# Substitutions in a minibinder against a JAB1/MPN/MOV34 protein

The target is a JAB1/MPN/MOV34 metalloenzyme domain-containing protein from Gemmatimonadota.

Target sequence: MIIDRTVLDEIRRAVETQYPNEGCGLLVGEVGGGVRVAHQLAMTNRRIGDGAKAKRYWIAPEDFRAASHAVAAAGLEIVGVYHSHPDAPACPSSYDREHAWPWYRYLIVSVADGTASDVRAWQLRDDRSGFIEHAVRIEN

Starting binder, 74 residues: MTEIWLTFYYSPSSDRVYVQQFVFTDDDARESQGSIPASALPEFLRDFPDYEEEARAVRDGDGRRLEIRLAVLR

The predicted pose of the binder on its target:
Amino acid sequence: MIIDRTVLDEIRRAVETQYPNEGCGLLVGEVGGGVRVAHQLAMTNRRIGDGAKAKRYWIAPEDFRAASHAVAAAGLEIVGVYHSHPDAPACPSSYDREHAWPWYRYLIVSVADGTASDVRAWQLRDDRSGFIEHAVRIEN
Amino acid sequence: MTEIWLTFYYSPSSDRVYVQQFVFTDDDARESQGSIPASALPEFLRDFPDYEEEARAVRDGDGRRLEIRLAVLR
């Protein structure tokens, strides 16, 4: 995964703002010889239940629809999803695996005591059996 | 109005097609997910004859996906 530094900094700030809840958003860019992320769209975590947003995220289908139209109008595509793990490692959970799609990249940001730290990129295997980690390369 | 978004993705390692579905109505928006054996894809798409060649390309391609967006006007 290749990501612009300014976009990664935006993601870090967005998920820090949501601490102690999971922050989430969309990775926007292009798929070619690899995945290139040129923009991000912060999304509202609409996970229902007391304290549930600190452990899980949910992007409402109506919000995803609106974002999909905006991204297509810009001549780009949604290439993945980012979310944060408050006070937990940047590793996908069993819940993340059950709700992921193989065609997306998943960027997970660990937010330790309110500060973004580890950033790791994951892809669900095509049979959904687990995740493969991808390198995150930061460009200026 | 009802709008349906379908995304199909072929898994060569499992010989399955994964399906993501969104259903948008005036009052609701829902996402669901599932998979079917790759052999079932032709019957699943029989009502969408314009996608027959694309469905074949999905099955034959590495990780390609097919997106279908339908609007039901009533």
């Amino acid at each position: 995964m290749i990501i612009d530094r300014t976009v990664l900094d935006e993601i870090r700030r967005a998920v820090e703002t949501q601490y102690p809840n999971e922050g989430c958003g969309l990775l926007v860019g292009e798929v070619g010889g690899g995945v290139r992320v040129a923009h991000q769209l912060a999304m509202t975590n609409r996970r229902i239940g007391d304290g549930a947003k600190a452990k899980r995220y949910w992007i409402a289908p109506e919000d995803f629809r609106a974002a999909s139209h905006a991204v297509a109008a810009a001549g780009l595509e949604i290439v993945g999803v980012y979310h944060s793990h408050p006070d937990a490692p940047a590793c996908p959970s069993s819940y993340d695996r059950e709700h992921a799609w193989p065609w997306y990249r998943y960027l997970i940001v660990s937010v330790a005591d309110g500060t973004a730290s580890d950033v790791r990129a994951w892809q669900l295997r095509d049979d959904r059996s687990g995740f493969i980690e991808h390198a995150v390369r930061i460009e200026n | 109005m009802t709008e349906i978004w379908l995304t199909f993705y072929y898994s060569p390692s499992s010989d399955r097609v994964y399906v993501q579905q969104f259903v948008f109505t005036d009052d609701d928006a829902r996402e669901s997910q599932g998979s079917i054996p790759a052999s079932a894809l032709p019957e699943f798409l029989r009502d969408f004859p314009d996608y027959e060649e694309e469905a074949r390309a999905v099955r034959d391609g590495d990780g390609r996906r097919l997106e279908i967006r339908l609007a039901v006007l009533r």

The target's site includes helical residues P61, E62, F64, R65, S68, H69, E98 and H99, strand residue E77, and loop residues W101 to W103 and D126 to R128. All structures and binding outcomes here are computed, not measured.

Each mutant is compared with the parent, the best design so far. Residues belong to the binder unless marked as the target's.

## E3->W, Y18->K, Q33->I

Problem: Judge this mutant: does predicted binding drop?

Solution: Yes, steeply, and no reliable pose emerges. In the parent, E3 forms a salt bridge with target R65, Y18 hydrogen-bonds to the target's D127 backbone, and Q33 lies against target W101. Tryptophan cannot keep the salt bridge, though any of these substitutions could be responsible.

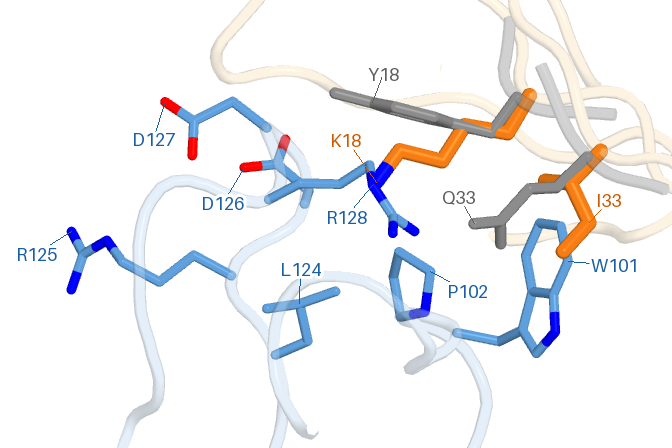
Q33->I and Y18->K are overlaid on the parent's pose near target W101, D127 and R128, with old side chains gray, new ones orange and target residues blue. The close-ups each come from a single predicted structure, whose polar contacts are dashed; the text follows the consensus of the predictions, so the two can differ.

## S11->D, F24->R, E31->R

Problem: Do these substitutions weaken or strengthen the predicted grip?

Solution: They are predicted to weaken it greatly, leaving the pose uncertain. In the parent, S11 hydrogen-bonds to target D126, F24 covers target P61 and R65, and E31 hydrogen-bonds to target W101. Aspartate beside target D126 and arginine beside target R65 could both be repelled.

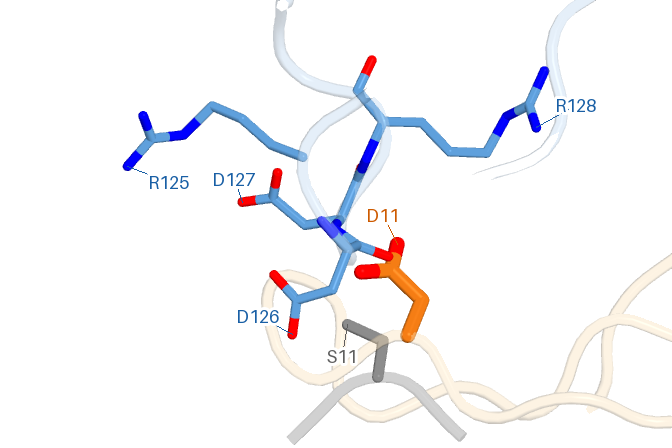
S11->D is overlaid on the parent's pose near target D126.

## Y18->I, V19->E, Q20->P

Problem: Is this mutant expected to be stickier?

Solution: No, it is predicted to be far less sticky, with no dependable pose. Besides replacing Y18, it changes V19, which grazes target W101, and Q20, which rests on target W101 and W103. Proline lacks a backbone NH and may disrupt the second strand.

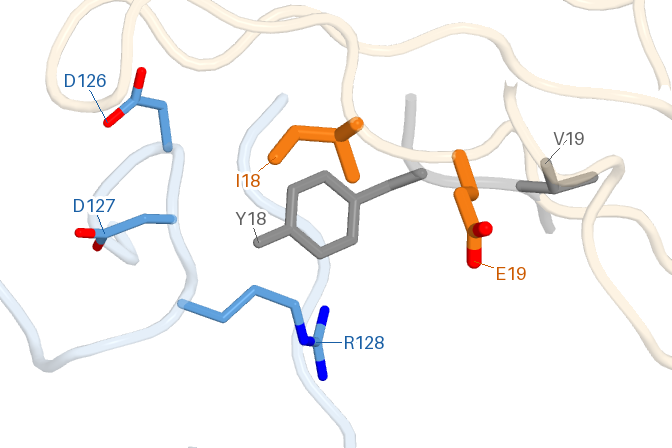
Y18->I and V19->E are overlaid on the parent's pose near target D126 to R128.

## Y9->R, S11->N, S14->D

Problem: Would one expect this mutant to bind less well than the parent?

Solution: Yes, it is predicted to bind much more weakly, and its placement is unresolved. The parent's Y9 lies against target P102, W103 and D126, while S14 brushes target D127. Losing the ring, losing S11's hydroxyl or adding acid near an acidic loop could each hurt.

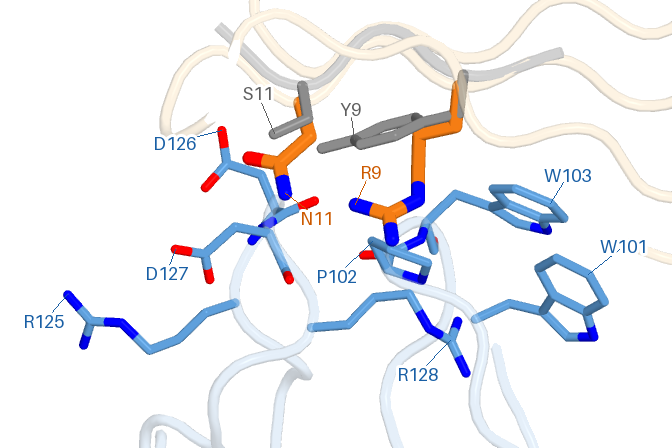
Y9->R and S11->N are overlaid on the parent's pose near target P102, W103 and D126.

## D28->G, Q33->R, D60->P

Problem: Does modelled binding drop with these substitutions?

Solution: No, it climbs, and this mutant becomes the parent. R33 keeps glutamine's contact with target W101, adds packing against target H99 and hydrogen-bonds to the target's E98 and H99 backbone. Arginine's reach may outweigh repulsion from nearby target R128, although its effect is not isolated. G28 skims target E62, P60 makes no lasting contact, and Y18 gains a hydrogen bond to the target's D126 backbone.

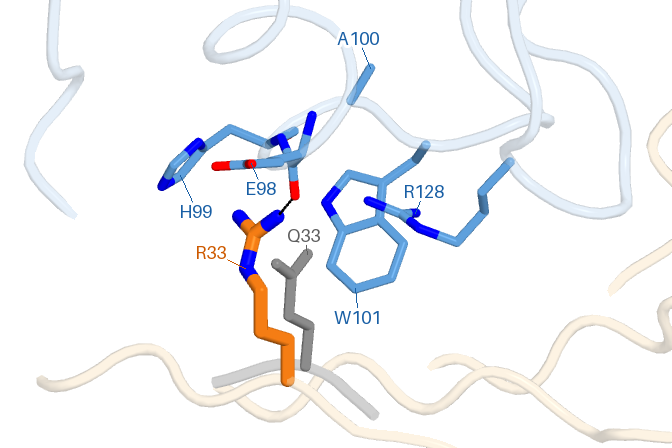
Q33->R is shown with target E98, H99, W101 and R128.

## T7->W, Q20->L, F24->N

Problem: Is the predicted grip weaker or stronger?

Solution: It is computed to be much weaker, with no trustworthy pose. T7 and Q20 both touch target W103 in the parent, so a bulky tryptophan may crowd that spot. Asparagine also removes the F24 ring from target P61 and R65.

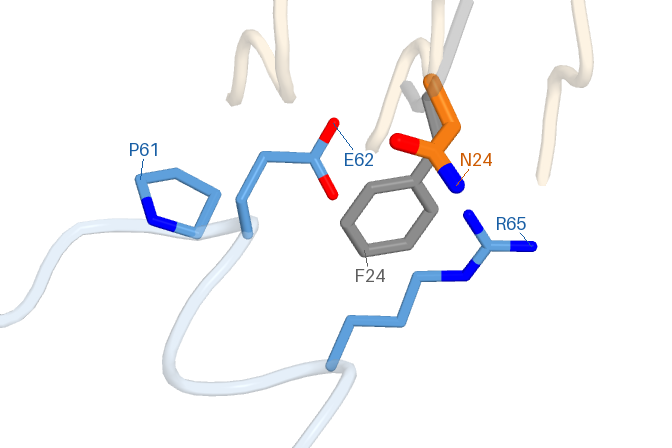
F24->N is overlaid on the parent's pose near target P61, E62 and R65.

## S32->E, P49->A

Problem: Is this pair expected to make the binder stickier?

Solution: Yes, it is predicted to be stickier, and both substitutions carry forward. Neither position contacts the target steadily before or after, and Y18 loses its hydrogen bond to the target's D126 backbone. The contacts do not explain the gain.

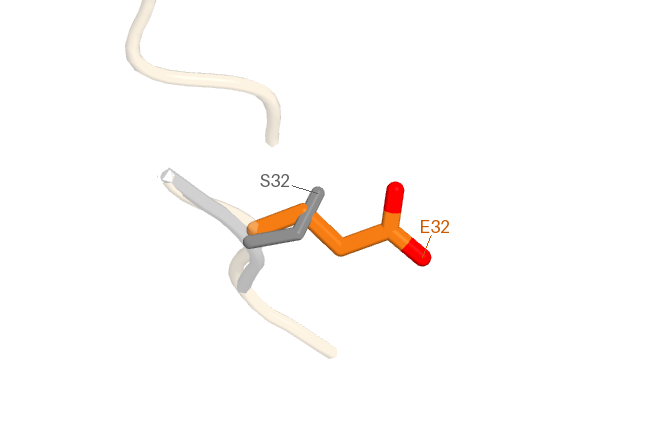
S32->E is shown with no target residue close enough to draw.

## Q20->N, R30->K, E31->K

Problem: Is this mutant predicted to bind less well than the parent?

Solution: Yes, its predicted binding is far weaker, without a credible pose. R30 and E31 only graze the target in the parent, whereas Q20 sits against target W101 and W103. Asparagine may be too short, or the charge reversal at 31 may be unfavorable.

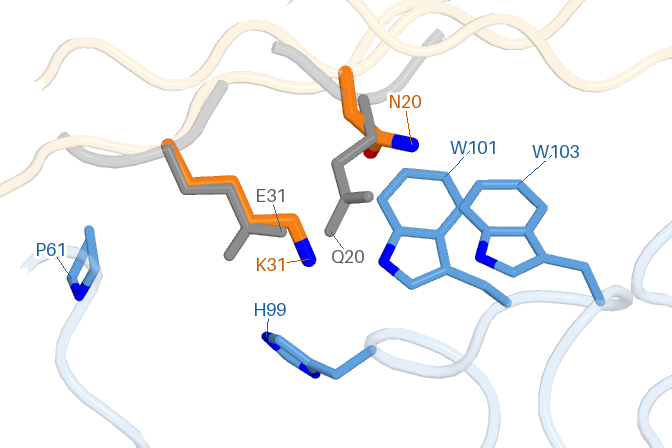
E31->K and Q20->N are overlaid on the parent's pose near target P61, W101 and W103.

## P12->A, R33->Q

Problem: Judge this mutant: does computed binding drop?

Solution: Yes, it drops. Q33 retains target W101 but loses arginine's packing and backbone hydrogen bond at target H99. A12 gives up proline's contact with target D126, S11 and S13 each lose hydrogen bonding to that residue, and Q20 leaves target W103. Y9 gains contact with target W101 and a hydrogen bond to the target's D126 backbone, apparently too little to compensate. Proline's rigidity may hold the serines in place.

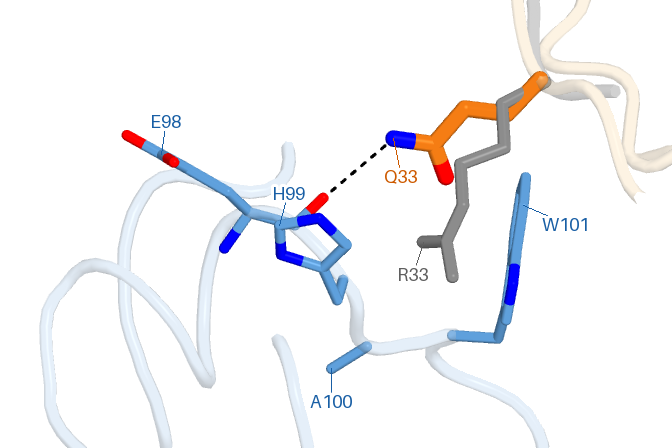
R33->Q is shown with target H99 and W101.

## T2->I, R59->D, A71->L

Problem: Do these substitutions loosen or tighten the modelled grip?

Solution: They are predicted to tighten it, giving a new parent. None of these positions touches the target consistently in either design, so the contacts leave the improvement unexplained.

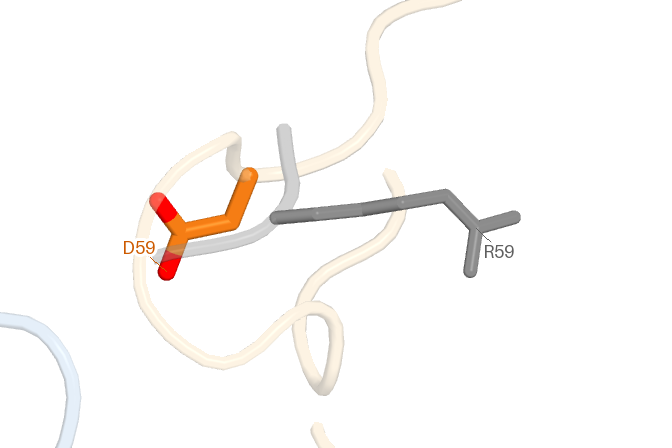
R59->D is shown with no target residue near enough to draw.

## E3->D, W5->T, R65->Q

Problem: Is greater stickiness expected here?

Solution: No, predicted binding falls sharply and the pose is unreliable. The parent's W5 spans target F64, R65 and S68, a surface threonine can hardly cover. Binder R65 pairs with target E77 and lies against target W103, and glutamine lacks its charge. Shortening E3 may also strain its salt bridge with target R65.

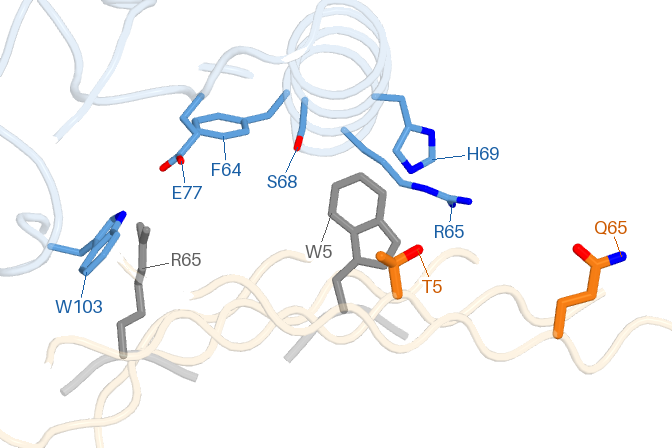
W5->T and binder R65->Q are shown with target F64, R65, S68, E77 and W103.

## S14->T, Y18->L, V23->T

Problem: Would one expect this mutant to trail the parent?

Solution: No, better binding is expected, and all three substitutions are kept. T14 settles against target D127, where serine had no steady contact. L18 keeps tyrosine's contact with target R128 and adds target P102, a plausible nonpolar partner. Position 23 stays out of contact. Lysine and isoleucine at 18 fared badly alongside other substitutions, so leucine's own contribution is uncertain.

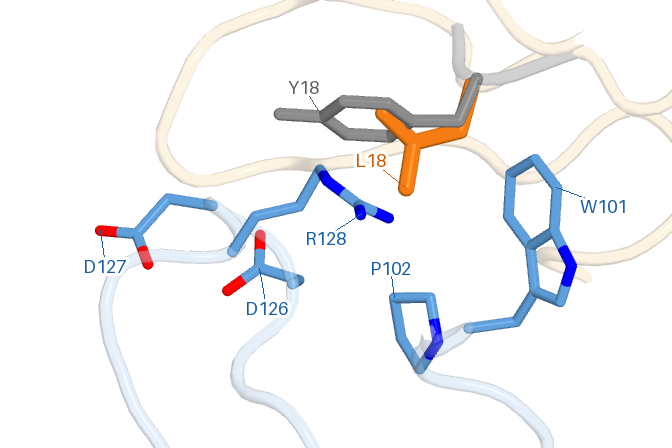
Y18->L is shown with target P102, D127 and R128.

## F22->N, E53->R, L73->E

Problem: Does predicted binding drop in this mutant?

Solution: Yes, heavily. F22 lies on target P61 and F64, but the small, polar N22 holds neither. The pose shifts, with Q20 leaving target W103 and R33 losing its packing on target H99. Positions 53 and 73 make no steady contact, which points toward the lost ring.

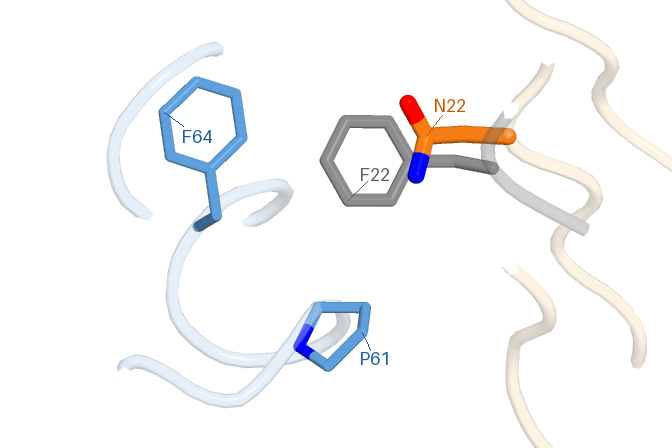
F22->N is shown with target P61 and F64.

## P42->D, D47->L, A57->V

Problem: Is the computed grip weakened or strengthened?

Solution: Neither; it is essentially unchanged, and the parent stays. Positions 42 and 47 in the helix and 57 in the fourth strand lack steady target contact before and after.

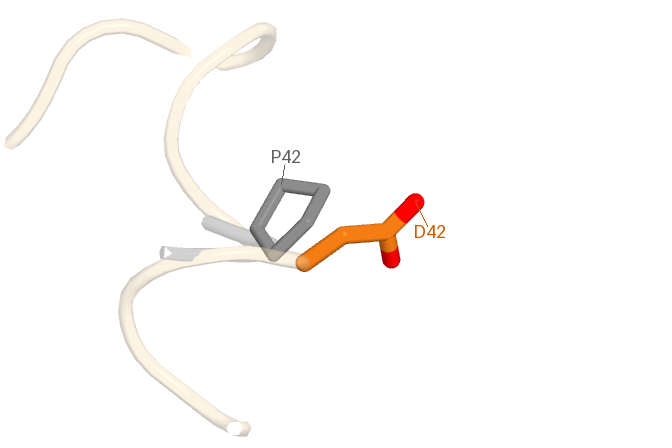
P42->D is shown with no target residue in drawing range.

## F22->N, F48->Y, E53->R

Problem: Is this combination expected to be stickier?

Solution: No, it is predicted to be far less sticky, with no convincing pose. Positions 48 and 53 are off the parent's interface, so removing F22 from target P61 and F64 is again the likeliest cause. However, E53->R accompanies F22->N both times and cannot be excluded.

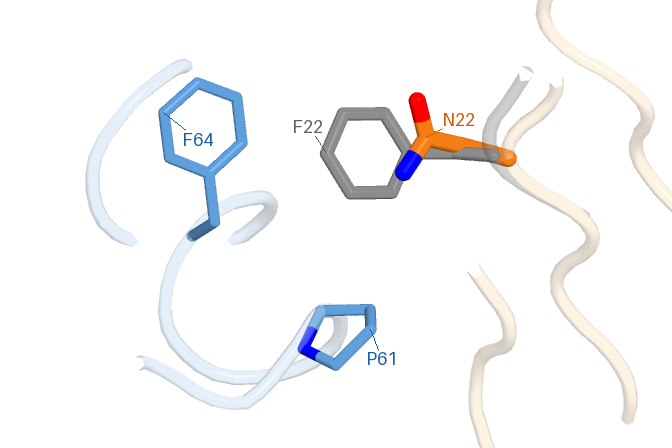
F22->N is overlaid on the parent's pose beside target P61 and F64.

## F24->Y, R30->V, R65->F

Problem: Would one expect this mutant to bind more poorly than the parent?

Solution: Yes, its predicted binding is much poorer, and the pose is undetermined. Phenylalanine cannot replace binder R65's salt bridge with target E77. Tyrosine keeps a ring at 24 but adds a hydroxyl that may not fit by target P61 and R65. R30 only brushes target P61 in the parent.

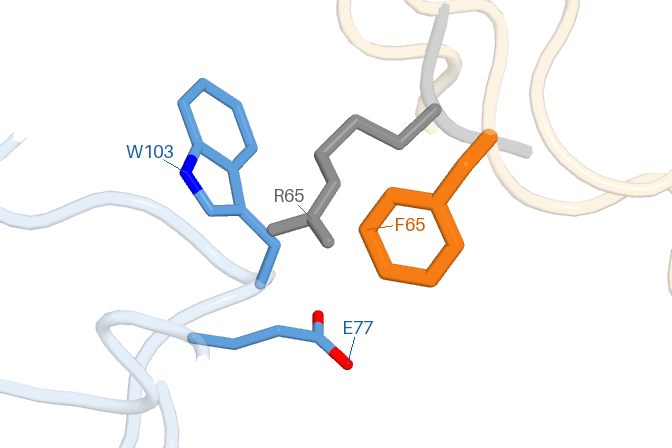
Binder R65->F is overlaid on the parent's pose near target E77 and W103.

## What this target wants

The best design carries T2->I, S14->T, Y18->L, V23->T, D28->G, S32->E, Q33->R, P49->A, R59->D, D60->P and A71->L. It is predicted to bind far better than the start, with a confidently modelled interface.

Final sequence: MIEIWLTFYYSPSTDRVLVQQFTFTDDGAREERGSIPASALPEFLRDFADYEEEARAVDPGDGRRLEIRLLVLR

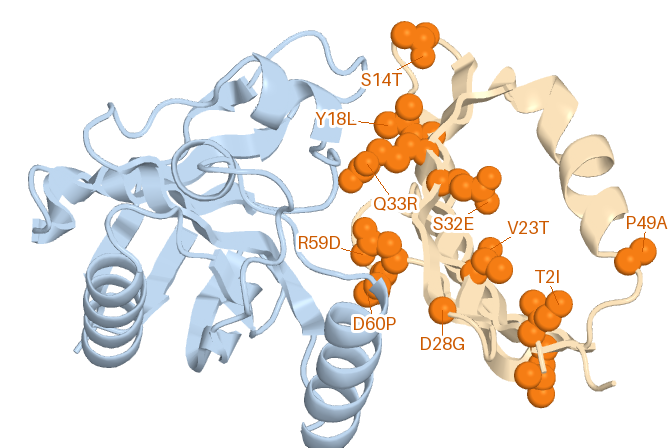
The final complex shows the target in pale blue, the binder in pale orange and side chains that differ from the start as orange spheres.

The predictions favor aromatic W5, F22 and F24 over the target's helical patch around P61, F64 and R65, flanked by acidic E3 opposite target R65 and basic binder R65 opposite target E77. Around target W101 to W103, they favor small T7, aromatic Y9, nonpolar L18 and the longer polar Q20, with R33 reaching to target H99. At target D126 and D127, they favor the compact S11, P12, S13 and T14, whose serines supply hydrogen bonds.

They disfavor mutants that strip the helical patch of its rings, break the salt bridges, add acid beside the target's aspartates or put proline in the second strand. Because the substitutions come in groups, these preferences for individual positions remain inferences.